Target: Stage 0 sporulation protein A homolog, from Bacillota

Target sequence: MKKILIVEDNIDIHNLIKEILENKKYKVIDSYSGTEAFMVLEKEKIDLILLDLMLPGLNGEEIIKKVKEIPIIVISAKLTPESKVNALLSGANDYITKPFNPQELLARIEVQLRIYQNTIQTSNRDIKYKDLLLKEDEHVIYLKEEKIYLTKTEYAILKQLLLNPNKIVTKSRLLELISNDTLDGDENSLKVHISNIRKKMRKISQEEYIESVWGIGFKIY

Starting binder sequence: DMDKLLDKYQNERMEMSEKIAEEMEKSGGDPDTQKKLYILFKKFRKRFLKKLKSFYKKLKKEKKQ

Predicted complex (target, then binder):
Amino acid sequence: MKKILIVEDNIDIHNLIKEILENKKYKVIDSYSGTEAFMVLEKEKIDLILLDLMLPGLNGEEIIKKVKEIPIIVISAKLTPESKVNALLSGANDYITKPFNPQELLARIEVQLRIYQNTIQTSNRDIKYKDLLLKEDEHVIYLKEEKIYLTKTEYAILKQLLLNPNKIVTKSRLLELISNDTLDGDENSLKVHISNIRKKMRKISQEEYIESVWGIGFKIY
Amino acid sequence: DMDKLLDKYQNERMEMSEKIAEEMEKSGGDPDTQKKLYILFKKFRKRFLKKLKSFYKKLKKEKKQ
């Protein structure tokens, strides 16, 4: 469920937008000022910001300039051509003029979420594929909720496979990962690492997860 | 006029964003492909921002006359 932050001090407009979004099953986080918006952004994971530039106190453009990884759609009654260009140049992803068409608002939100959602999901966070869960912050991979006790090199290899599910990762790509700190980063050591990973995974599950693609590389399937 | 041309650029950006999102869905969640498409999206956005800078300068000129 995607979280959308509404930054709008006009209660009637705020509640109208909130109703539109909740009917489409978005989770809404409310903010009525720029100061409150920054506090929310420090404590909540927000997927998209709807921002009115005409906020009391803190200038809405300050939010646009400081927030780099979250898409921002500006909604404002004061959208002259200069204001539209200025918002986009400051970093806003889109704009909508009040009064707005609800279907237009939703369409613009969906486009931004589709682009940024995939980017956020592939960041250095958890990766889930079938029974495998990679927890990046713990530097651990679980199989069927049991920890696989991997060496640093084995973790790097299995992570690379999990980043590319059901696709061949070439031997040369994997060799780059293991040659960083050792003199034995050759094809034979890669095969040993893969064999050890398979052995450790088989202690937990009888299923096969890693396919050897002869002459090319390895694939998680 | 300036509003019509700005709306045209915004519509083109929306169309490109939709095409990129479709290609991301077709990739089946491949992180490398999604990174490449996101870089492509940023390149198109940068190009539109250059065009918007040009419009901004024209708008300032027009208002001073």

All structures here were modeled, and every binding outcome is a prediction drawn from them rather than a measurement.

## Step 1: positions 17, 41 and 52

The binder received glycine in place of Ser17, asparagine in place of Phe41 and lysine in place of Leu52. The starting design had no reliable placement on the target, so their contacts were unknown. The variant ranked lower, and the start remained the baseline. Placement stayed uncertain, leaving no contacts to explain the result.

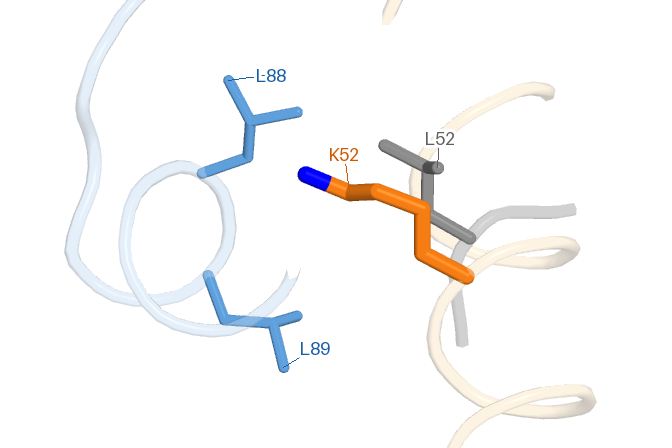
Lysine in place of Leu52 near the target's Leu88 and Leu89, with old side chains gray, new ones orange and target residues blue. Here and below, any dashes link polar atoms that lie close in one sampled model; the text counts only contacts that most of the models share.

## Step 2: positions 18 and 41

Leucine went in place of Glu18 and tyrosine in place of Phe41, neither of which had known contacts. The calculation strongly favored the pair, which became the baseline. The binder now docked confidently, with Leu18 against the target's Val111 and Tyr41 against its Ile115 and Tyr116. Leucine probably suited this nonpolar patch better than a charged glutamate, though neither edit was tested alone.

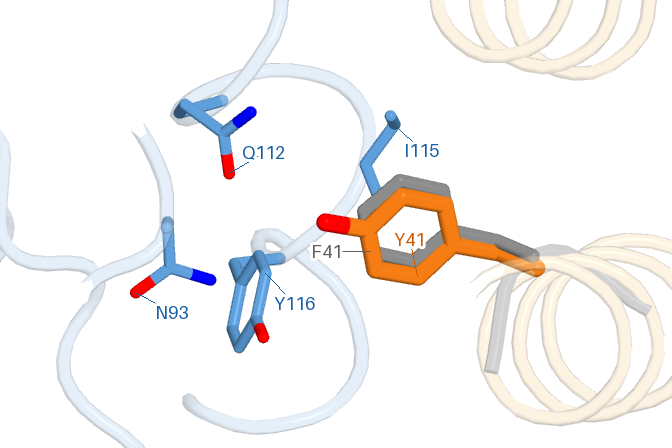
Tyrosine in place of Phe41, with the target's Asn93, Gln112, Ile115 and Tyr116.

## Step 3: positions 33 and 36

The edits were valine in place of Thr33 and arginine in place of Lys36, both second-helix residues without lasting target contacts. The ranking hardly moved, and the baseline stood. Neither new residue engaged the target. The binder's Gln34 lost its hydrogen bond to the target's Gln117, apparently at little cost.

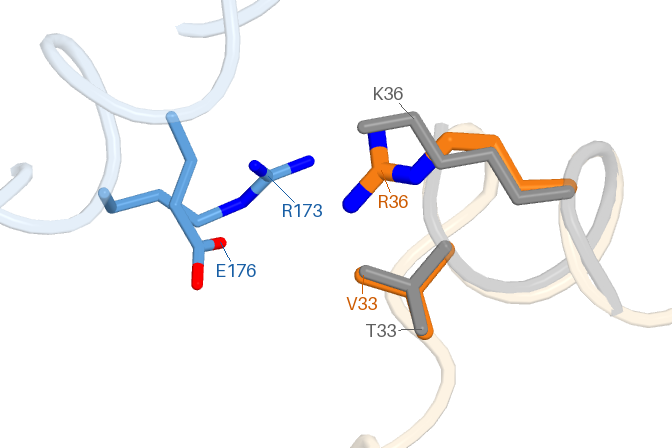
Valine in place of Thr33 and arginine in place of Lys36, with the target's Arg173 and Glu176.

## Step 4: positions 42 and 59

Aspartate was put in place of Lys42, which had no regular partner, and valine in place of Leu59, which rested on the target's Pro81. Predicted binding was much weaker, and both were dropped. The binder no longer docked reliably. Either the charge reversal or the shorter, less helix-friendly valine could have been responsible.

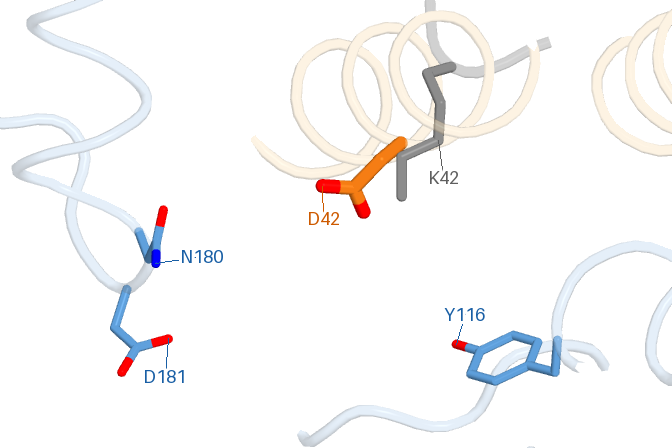
Aspartate in place of Lys42, with the target's Tyr116, Asn180 and Asp181.

## Step 5: position 35

This step tried arginine in place of Lys35, which made no persistent target contact. The calculation showed no real preference, so lysine stayed. Arginine kept the charge and likewise found no partner. The bond from the binder's Gln34 to the target's Gln117 again disappeared without evident penalty.

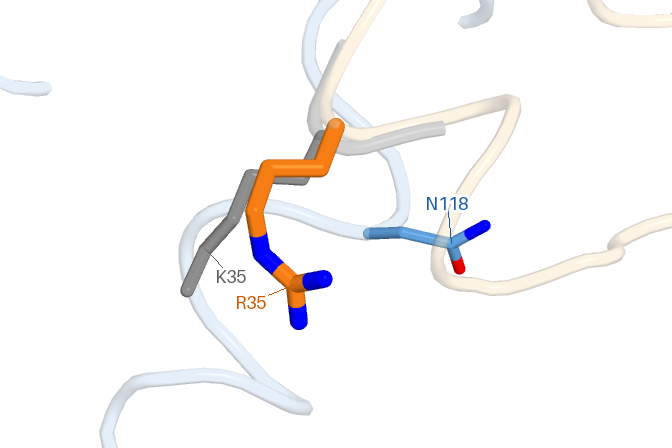
Arginine in place of Lys35, with the target's Asn118.

## Step 6: positions 25 and 46

The binder took aspartate in place of Glu25 and arginine in place of Lys46. Glu25 both lay against the target's Arg114 and formed a salt bridge with it, while Lys46 had no stable contact. The pair was predicted to diminish binding and was discarded. Asp25 kept the salt bridge but not the packing, perhaps because it was shorter, and Arg46 gained nothing. The binder's Arg13 also stopped packing against the target's Asp94.

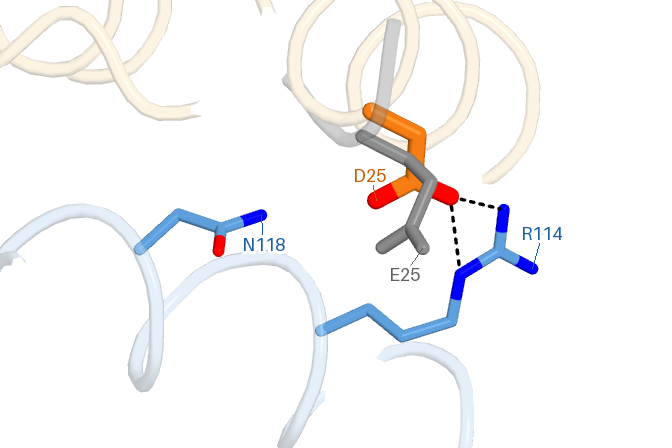
Aspartate in place of Glu25, with the target's Arg114 and Asn118.

## Step 7: position 45

The edit was alanine in place of Arg45, which hydrogen-bonded to the target's backbone at Gly91 and Ala92. This design ranked higher and became the baseline. Ala45 made no lasting contact, but the binder shifted. Its Asp7 gained a hydrogen bond to the target's Tyr95, and its Gln10 one to the backbone of the target's Asn93, while its Arg13 lost a salt bridge to the target's Asp94. The benefit probably came from this repositioning.

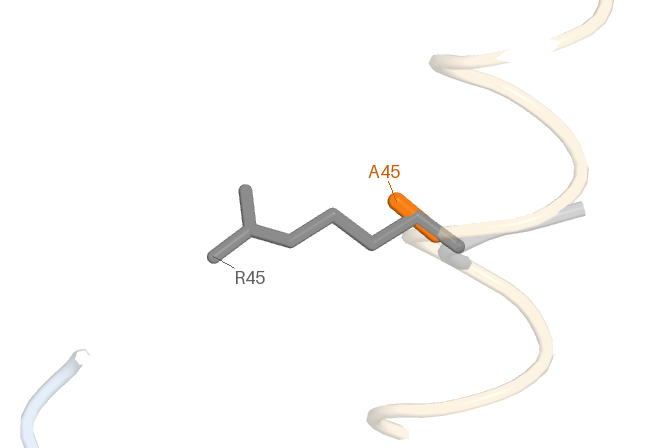
Alanine in place of Arg45, with no target residue near enough to show.

## Step 8: positions 10, 13 and 45

Histidine went in place of Gln10, asparagine in place of Arg13 and arginine in place of Ala45. Gln10 had touched the target's Leu88, Asp94 and Tyr95, hydrogen-bonding to Asp94 and the Asn93 backbone. Arg13 had bonded to that same backbone, and Ala45 had no partner. The trio was predicted to boost binding and formed the new baseline.

The binder shifted again. His10 hydrogen-bonded to the target's Asp94 and Tyr95 and packed against the latter, while Asn13 had no regular contact. Arg45 lay against the target's Asn93 and bonded to the backbone there and at Ala92. The binder's Ala21 and Met24 also gained packing along the target's Val111 to Ile115 stretch. Arginine's value at 45 may therefore have depended on its neighbors and the pose, though no edit could be credited alone.

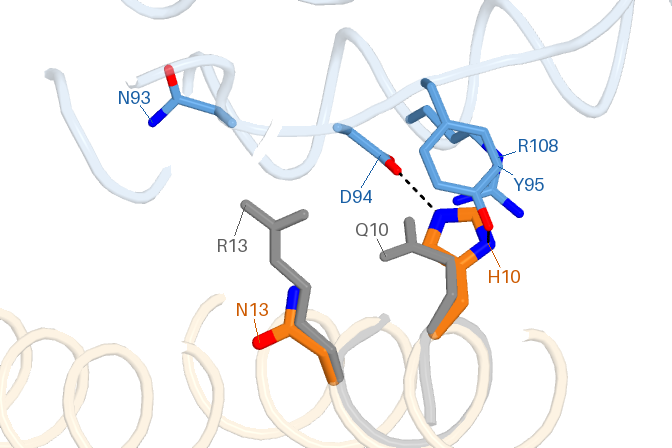
Histidine in place of Gln10 and asparagine in place of Arg13, with the target's Asn93, Asp94, Tyr95 and Arg108.

## Step 9: position 52

Phenylalanine was tried in place of Leu52, which nestled among the target's Val85, Leu88 and Leu89. It was strongly disfavored by the calculation, so leucine stayed. Phe52 touched the same residues, but the binder's Leu18, Leu49 and Phe55 lost their hydrophobic contacts, outweighing new hydrogen bonds elsewhere, it seemed. The ring was probably too bulky to let its neighbors settle.

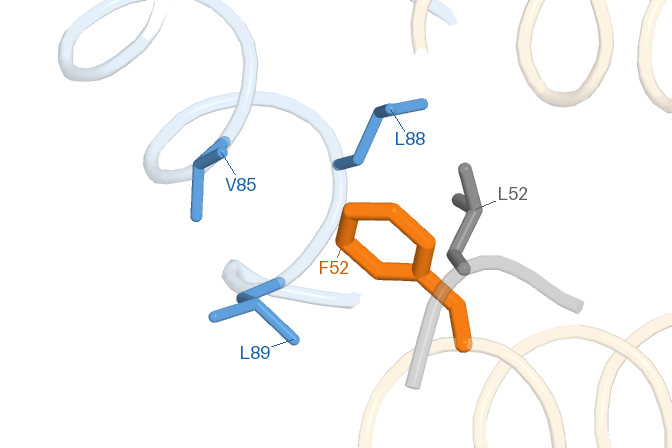
Phenylalanine in place of Leu52, with the target's Val85, Leu88 and Leu89.

## Step 10: position 17

The edit put asparagine in place of Ser17, which only grazed the target's Val111 and Ile115. Predicted binding was essentially unchanged, as was the baseline. Asn17 packed against the target's Ile115 and hydrogen bonds rearranged elsewhere, with no apparent net gain.

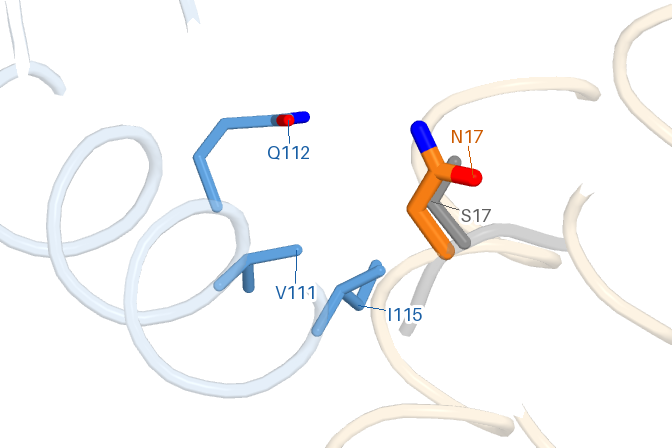
Asparagine in place of Ser17, with the target's Val111, Gln112 and Ile115.

## Step 11: positions 21 and 29

Valine went in place of Ala21, which sat against the target's Val111 and Arg114, and asparagine in place of Gly29, a loop residue without target contacts. The design ranked far lower and was set aside. Val21 kept both partners and Asn29 found none, but the binder's Met24 left the target's Arg114, and its His10 lost the hydrogen bond to the target's Tyr95. Valine may have crowded a tight spot, or the loop may have needed glycine's flexibility.

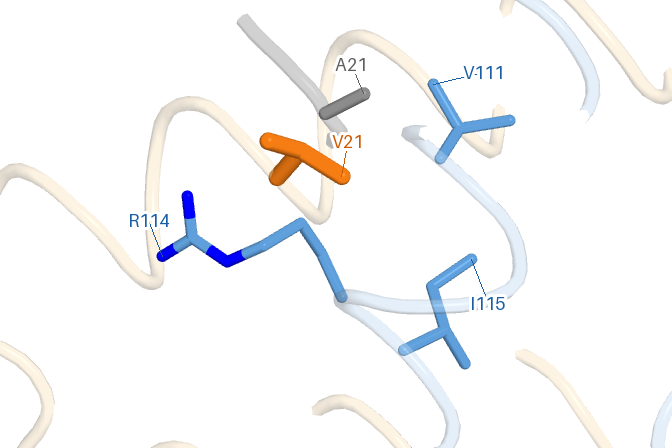
Valine in place of Ala21, with the target's Val111, Arg114 and Ile115.

## Step 12: positions 21, 25 and 59

This step combined valine in place of Ala21, aspartate in place of Glu25 and tyrosine in place of Leu59. On the target, Ala21 touched Val111 and Arg114, Glu25 packed and paired with Arg114, and Leu59 lay against Pro81 and Glu82. The calculation disfavored the set, and the baseline held. Val21 kept its partners, Asp25 retained only the salt bridge, and Tyr59 lost contact. The binder's His10 and Met24 suffered the same losses as in step 11, hinting that the shared valine displaced the first helix.

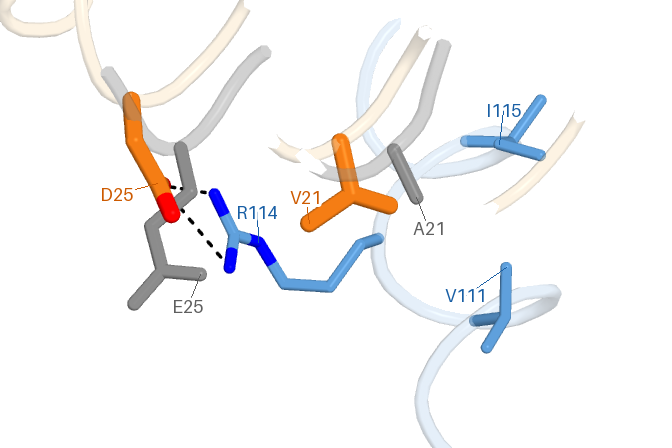
Valine in place of Ala21 and aspartate in place of Glu25, with the target's Val111, Arg114 and Ile115.

## Step 13: position 55

The binder received methionine in place of Phe55, whose ring leaned on the target's Val85. It was predicted to bind more weakly, so phenylalanine remained. Met55 did not hold that contact, suggesting that a broad, rigid ring covered the valine better than a flexible chain.

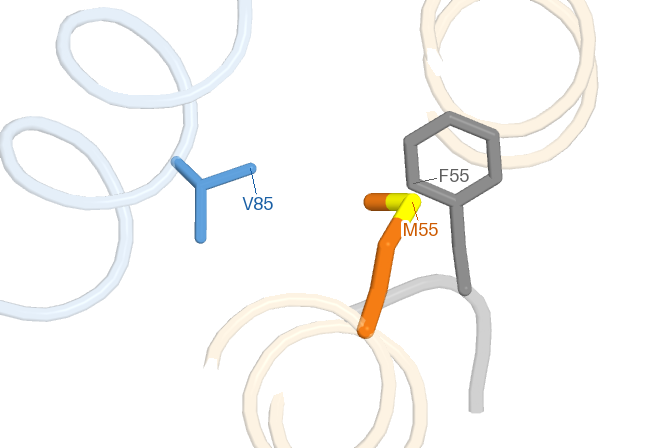
Methionine in place of Phe55, with the target's Val85.

## Step 14: positions 10, 25 and 43

The edits were leucine in place of His10, aspartate in place of Glu25 and arginine in place of Lys43. His10 hydrogen-bonded to the target's Asp94 and Tyr95, Glu25 engaged its Arg114, and Lys43 had no partner. The variant ranked lower and was not kept. Leu10 still packed against the target's Tyr95, but its side chain could not hydrogen-bond, a plausible cost. Asp25 kept both packing and salt bridge this time, and Arg43 made no contact.

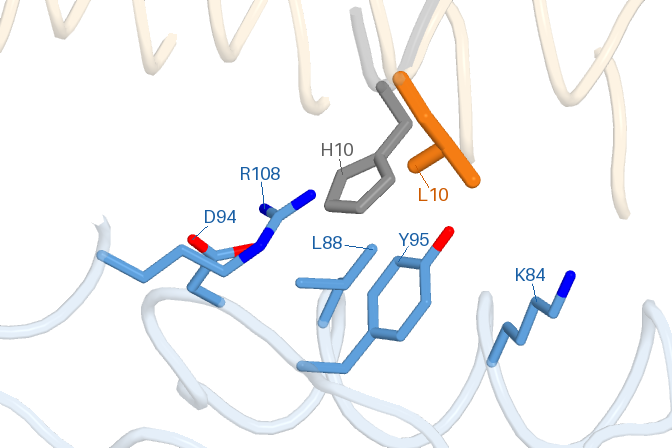
Leucine in place of His10, with the target's Lys84, Leu88, Asp94, Tyr95 and Arg108.

## Step 15: positions 14 and 17

Leucine went in place of Met14, which lay along the target's Arg108, and glycine in place of Ser17, which brushed its Val111 and Ile115. Binding was predicted to diminish sharply, and neither was retained. Leu14 additionally reached the target's Ala107, and Gly17 remained marginal, but the binder's His10, Ala21 and Phe55 lost contacts. Glycine may have loosened the helix, or the branched leucine may have shifted it.

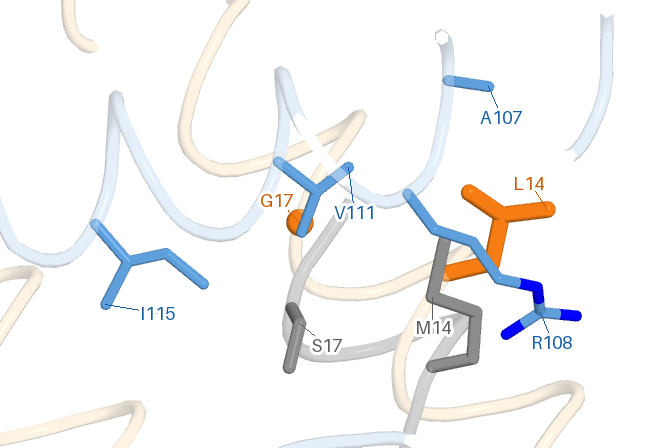
Leucine in place of Met14 and glycine in place of Ser17, with the target's Ala107, Arg108, Val111 and Ile115.

## Step 16: position 38

Phenylalanine was put in place of Tyr38, which packed against the target's Ile115, Tyr116 and Thr119. The design ranked much lower, and tyrosine stayed. Phe38 kept the same partners, although the binder's Met24 and Gln34 lost contacts. The hydroxyl appeared to matter, but the contacts did not show why.

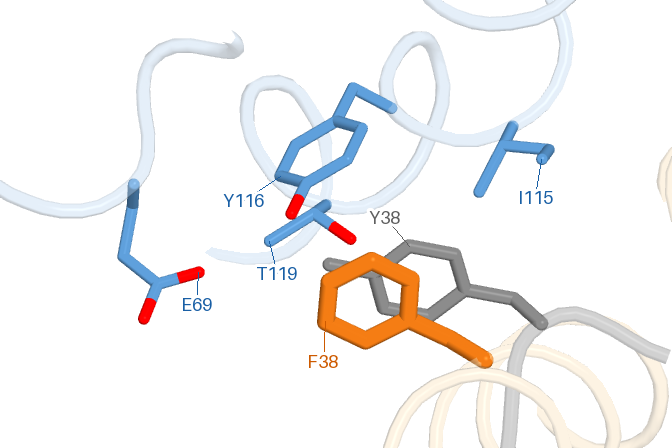
Phenylalanine in place of Tyr38, with the target's Glu69, Ile115, Tyr116 and Thr119.

## Step 17: positions 49 and 63

Phenylalanine went in place of both Leu49, which touched the target's Leu89, and Lys63, which formed a salt bridge with its Glu82. The calculation heavily disfavored the pair, leaving the baseline intact. Phe49 merely skimmed the target's Leu88 and Leu89, Phe63 had no partner, and the binder's Leu18 and Arg45 lost packing. A poorly fitting ring and the missing charge pair may both have contributed.

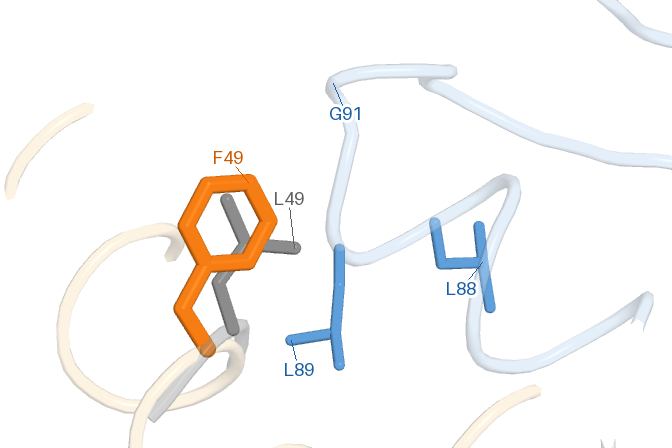
Phenylalanine in place of Leu49, with the target's Leu88, Leu89 and Gly91.

## What the predictions favored

The best design came from step 8 and ranked far above the start. It carried histidine in place of Gln10, asparagine in place of Arg13, leucine in place of Glu18 and tyrosine in place of Phe41.

Final binder sequence: DMDKLLDKYHNENMEMSLKIAEEMEKSGGDPDTQKKLYILYKKFRKRFLKKLKSFYKKLKKEKKQ

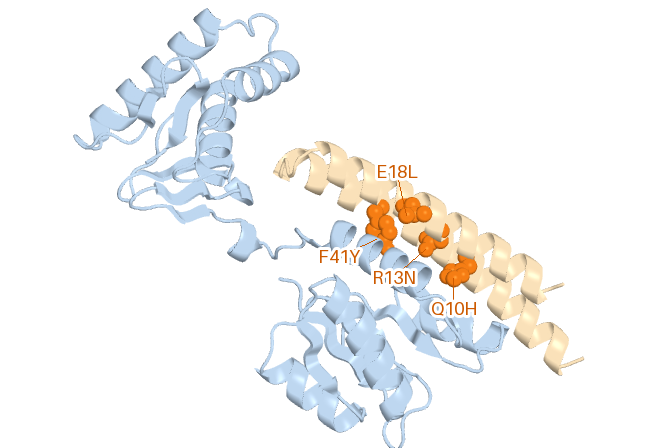
The final complex, with the target pale blue, the binder pale orange and side chains differing from the start as orange spheres.

The predictions favored covering two hydrophobic patches on the target. Its Val111, Ile115 and Tyr116 were met by the binder's nonpolar Leu18 and Met24, small Ala21 and aromatic Tyr38 and Tyr41. Its Pro81, Val85, Leu88 and Leu89 took binder leucines at 6, 49, 52 and 59, alongside rings at 48, 55 and 56.

Polar binder residues completed the favored interface: His10 bonding to the target's Asp94 and Tyr95, Arg45 to its backbone at Ala92 and Asn93, acidic Glu25 pairing with its Arg114, and basic Lys63 with its Glu82.

The clearest binder edits to avoid, according to the calculation, were phenylalanine at 38 or 52 and methionine at 55. Glycine at 17, valine at 21, aspartate at 25 and replacements of Leu49, Leu59 or Lys63 appeared only in disfavored combinations, so their individual costs remained uncertain.